Designing a minibinder against a DUF2218 protein

The chemical problem at this site is to cover nonpolar and aromatic side chains while accommodating the arginines, glutamate and histidines that lie among them. The target is a DUF2218 domain-containing protein from Micromonosporaceae, and the binder is a 94-residue miniprotein. Every structure and binding change here is computed, not measured.

Target sequence: MPRSEAIVRTPHALHHLTQLGEHFATAVAVKTTANQALVDFTFGTCRLDATDDQLTLHADGLDDICLARIEYLVGEHLERLGARESLTTDWQPVTDSDPAQA

Starting binder: SFREALEILRSLLERYREAKRRGDERAKDEAQDRLFDQGILVLKRALKSGEAEGISSEELEEFIEVFEEIKEVTDDKIMKMALEFMIERLRELQ

At the start, binder helix 2 lies against target Phe43, Ile65, Arg69 and Tyr72, while helix 4 reaches from the target's nonpolar patch around Val28 and Phe41 to its Glu76 and Arg80. Each mutant is compared with the parent sequence, meaning the best design so far.

The binder is first modified through Glu92Asp, and its predicted affinity holds steady. Either acid on helix 4 forms a salt bridge with target Arg80, so the shorter reach seems sufficient. The parent sequence stays.

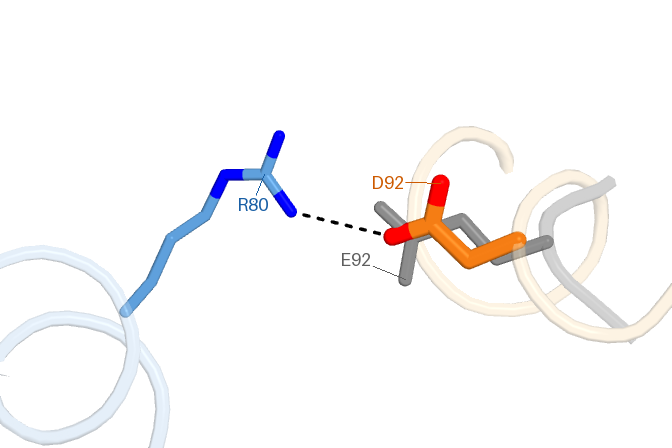
Glu92Asp beside target Arg80, with the old side chain gray, the new one orange and target residues blue. The close-ups each come from a single predicted structure, whose polar contacts are dashed; the description keeps to bonds found in a majority of the models.

The model says Glu88Asn leaves binding intact, and it is not adopted. This helix 4 position loses its salt bridge to target Arg80 and finds no lasting replacement, which suggests that the pair contributes little.

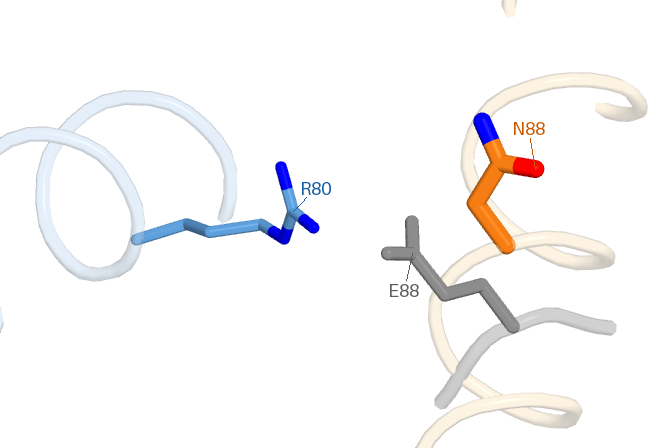
Glu88Asn with target Arg80.

For the Phe85Leu mutant, predicted binding is stronger than the parent's. Leucine on helix 4 still rests against target Glu76, His77 and Arg80, but gives up the ring's contact with Tyr72. The smaller side chain may fit more comfortably among these polar neighbours. This becomes the parent sequence.

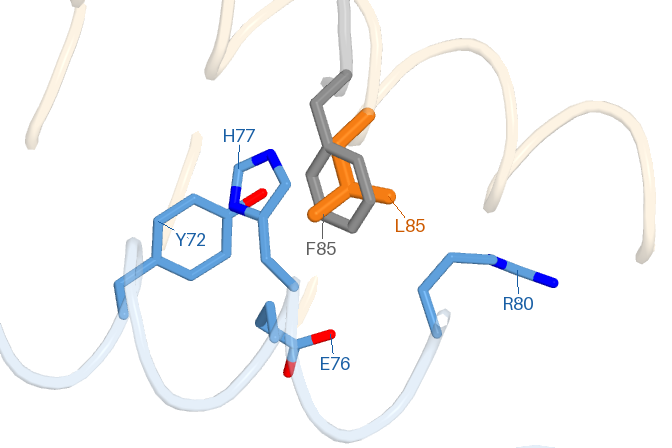
Phe85Leu with target Tyr72, Glu76, His77 and Arg80.

With Asp37Ala, computed affinity falls. Helix 2 trades a salt bridge to target Arg69 for a nonpolar contact with Ile65, and binder Leu85 now reaches target Tyr72. The charge pair is apparently worth more than these gains, and Asp37 stays.

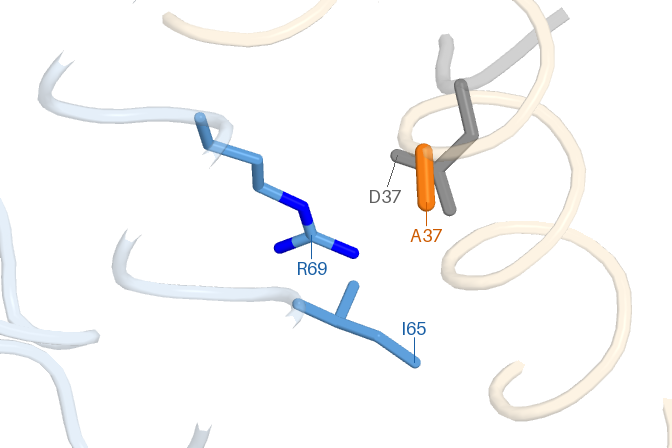
Asp37Ala with target Ile65 and Arg69.

According to the model, Ile78Glu greatly weakens the interface. The isoleucine on helix 4 nestles among target Ala27, Val28, Phe41, Phe43 and Leu73, whereas the mutant cannot be placed reliably on the target. The likely cost is stripping water from a carboxylate in nonpolar surroundings. The mutation is dropped.

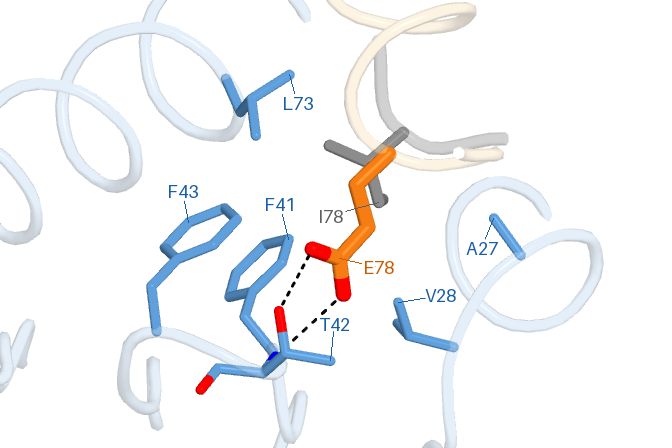
Ile78Glu with target Ala27, Val28, Phe41, Thr42, Phe43 and Leu73.

The Phe36Glu mutant is predicted to bind far more weakly than the parent and is discarded. The phenylalanine on helix 2 lies against target Arg69 and Leu73, and with glutamate no trustworthy binding arrangement emerges. A nearby arginine does not guarantee a home for an acid: this position probably needs a nonpolar surface.

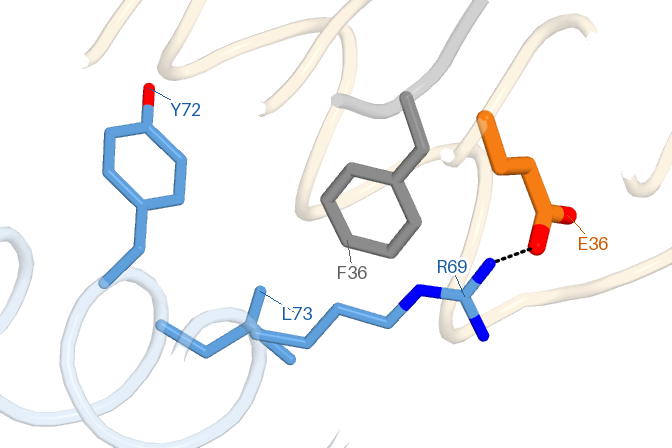
Phe36Glu with target Arg69, Tyr72 and Leu73.

When the binder carries Glu88Asp, its predicted affinity is about unchanged. Glutamate both leans on target Arg80 and pairs with its charge, while aspartate only grazes it. Again this bridge looks dispensable, and the parent sequence stands.

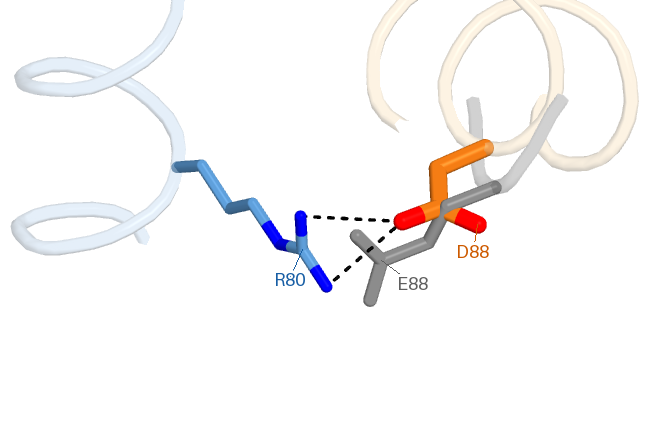
Glu88Asp with target Arg80.

The model finds that Leu43Gln strengthens the interface. Glutamine on helix 2 preserves leucine's contact with target Tyr72 and adds a hydrogen bond to it, while binder Leu85 also comes against that tyrosine. An amide plausibly suits a partner offering both a ring and a hydroxyl, though the gain could also come from packing. Gln43 is carried forward.

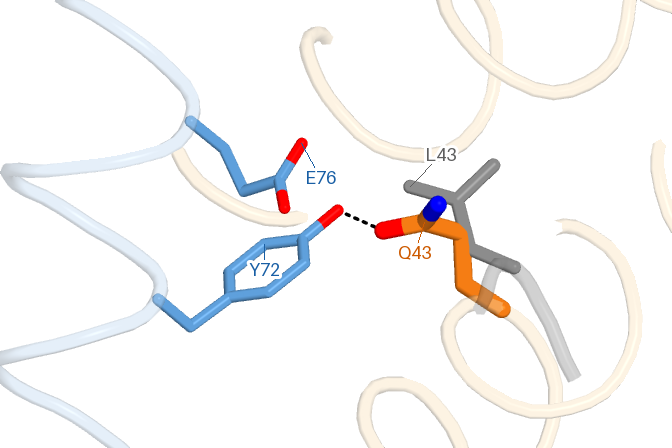
Leu43Gln with target Tyr72 and Glu76.

For Met86Tyr, computed binding is on par with the parent's, so methionine stays. Either residue on helix 4 touches target Tyr72, but the mutant loses the hydrogen bond from binder Gln43 to that tyrosine and the contact of binder Ile78 with target Leu73. The new ring may compensate, or those interactions may be modest.

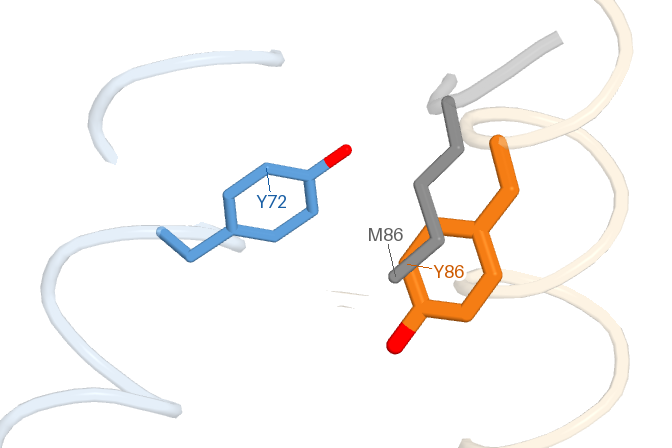
Met86Tyr with target Tyr72.

Modified through Lys44His, the binder keeps about the same predicted affinity. The lysine on helix 2 only brushes target Tyr72 and histidine makes no persistent contact, as befits a peripheral position. The parent sequence is retained.

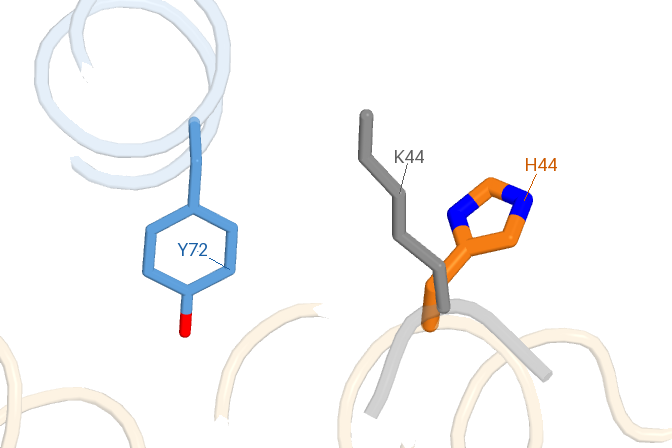
Lys44His with target Tyr72.

The model says Phe36Leu strengthens the interface, and it joins the parent sequence. Leucine stays against target Arg69 but no longer reaches Leu73, so the contacts alone do not explain the gain. Taken with the glutamate result, this suggests that the position favors nonpolar character without needing a ring.

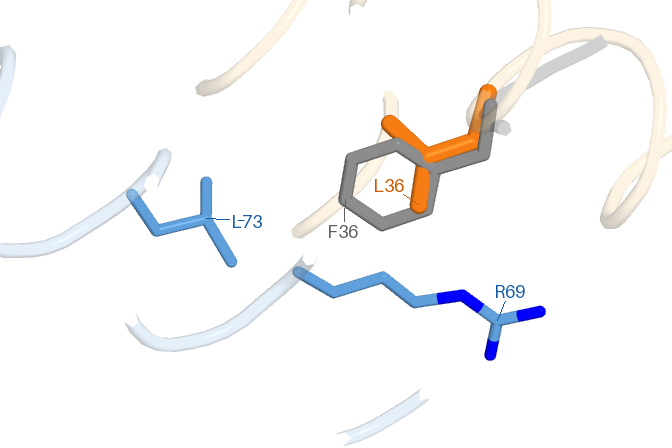
Phe36Leu with target Arg69 and Leu73.

The double mutant Asp33Glu+Asp37Phe has far weaker predicted binding than the parent and is set aside. On helix 2, position 33 goes from simple contact with target Arg69 to a salt bridge, while position 37 abandons its own bridge for contact with target Ile65. Binder Leu36 and Ile40 both lose touch with Arg69. The mutations cannot be separated here, but the result echoes Asp37Ala and suggests that a bridge from elsewhere is no substitute for the original arrangement.

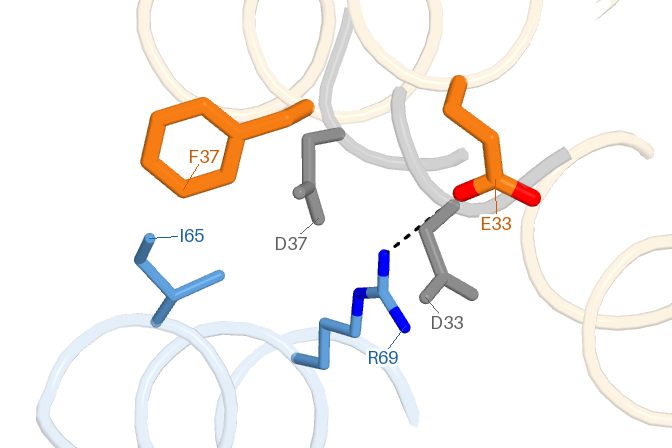
Asp33Glu+Asp37Phe with target Ile65 and Arg69.

With Asp33Asn+Ile78Leu, computed affinity rises. Asn33 lies against target Arg69 as the aspartate did. Leu78 retains target Ala27, Val28, Phe41 and Leu73 and, relative to this parent, adds Phe24 and Phe43. Fuller coverage of the nonpolar patch is an attractive explanation, but neither mutation is tested alone. Both are carried forward.

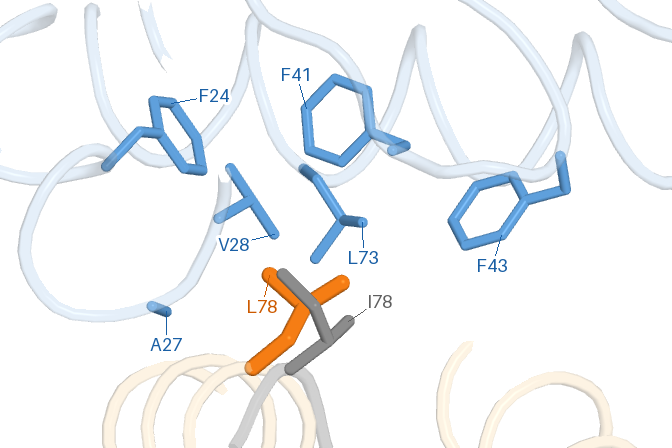
Ile78Leu with target Phe24, Ala27, Val28, Phe41, Phe43 and Leu73.

In this newer background, the model says Glu88Asn leaves binding much as it was. Asparagine remains against target Arg80 without the salt bridge, further evidence that the charge is optional here. The parent keeps Glu88.

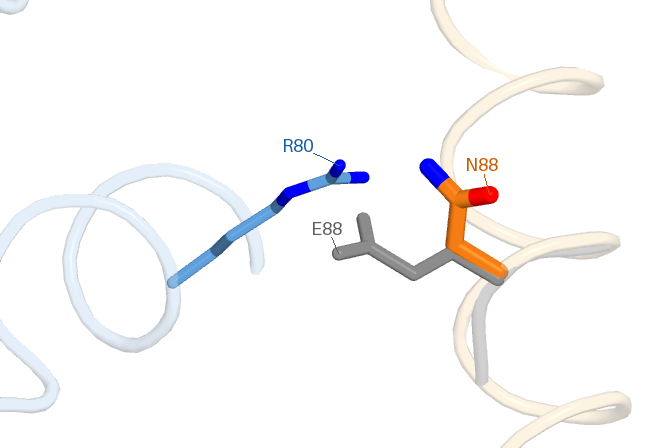
Glu88Asn with target Arg80.

Predicted binding of the Met81Ile+Glu92Asp mutant is about level with the parent's, and neither mutation is kept. On helix 4, Ile81 holds on to target His23 and Phe24 and replaces packing against His77 with a backbone hydrogen bond. Asp92 pairs with target Arg80, whereas Glu92 in this parent has no stable partner. The effects may be small or may cancel.

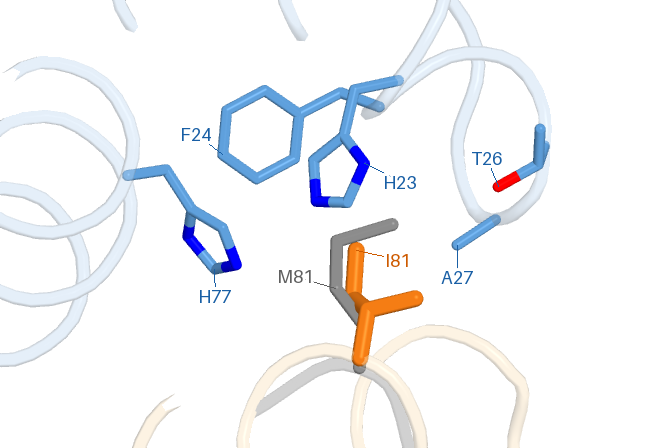
Met81Ile with target His23, Phe24, Thr26, Ala27 and His77.

With Asp29Asn, predicted affinity holds steady. Neither side chain at this helix 2 position makes lasting contact with the target, which probably explains the indifference. The parent sequence is unchanged.

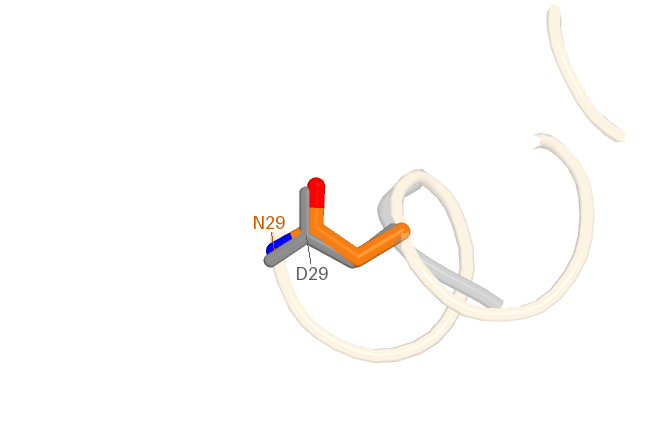
Asp29Asn, with no target residue near enough to be drawn.

The best design overall is Asp33Asn+Phe36Leu+Leu43Gln+Ile78Leu+Phe85Leu. It is predicted to bind far better than the starting binder, and its interface is modelled with confidence.

Final binder: SFREALEILRSLLERYREAKRRGDERAKDEAQNRLLDQGILVQKRALKSGEAEGISSEELEEFIEVFEEIKEVTDDKLMKMALELMIERLRELQ

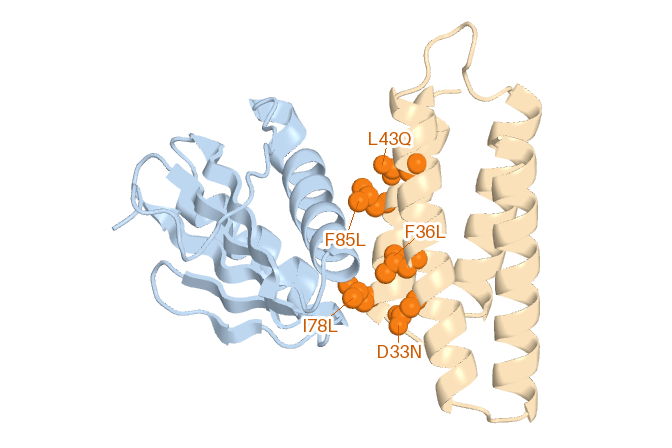
The final complex, with the target pale blue, the binder pale orange and side chains that differ from the start as orange spheres.

On binder helix 4, the predictions favor a nonpolar side chain at 78, filling the target patch around Phe24, Val28, Phe41, Phe43 and Leu73. The best design uses leucine there, introduced together with Asn33. Binder Met81 covers target His23, Phe24 and His77, and leucine is preferred to phenylalanine at binder position 85. Binder Arg89 pairs with target Glu76, though its importance is untested.

On helix 2, the predictions favor surrounding target Arg69 with an aspartate at 37 for its charge and a leucine at 36 alongside, supported by the untested Ile40. Target Tyr72 is better served by glutamine than by leucine at binder position 43. The changes to avoid are an acid at binder position 36 or 78 and the exchange of Asp37 for a nonpolar residue. The substitutions tried at 29, 44, 86, 88 and 92 make little predicted difference, so adjusting salt bridges to target Arg80 appears to offer less than refining the fit of the central side chains.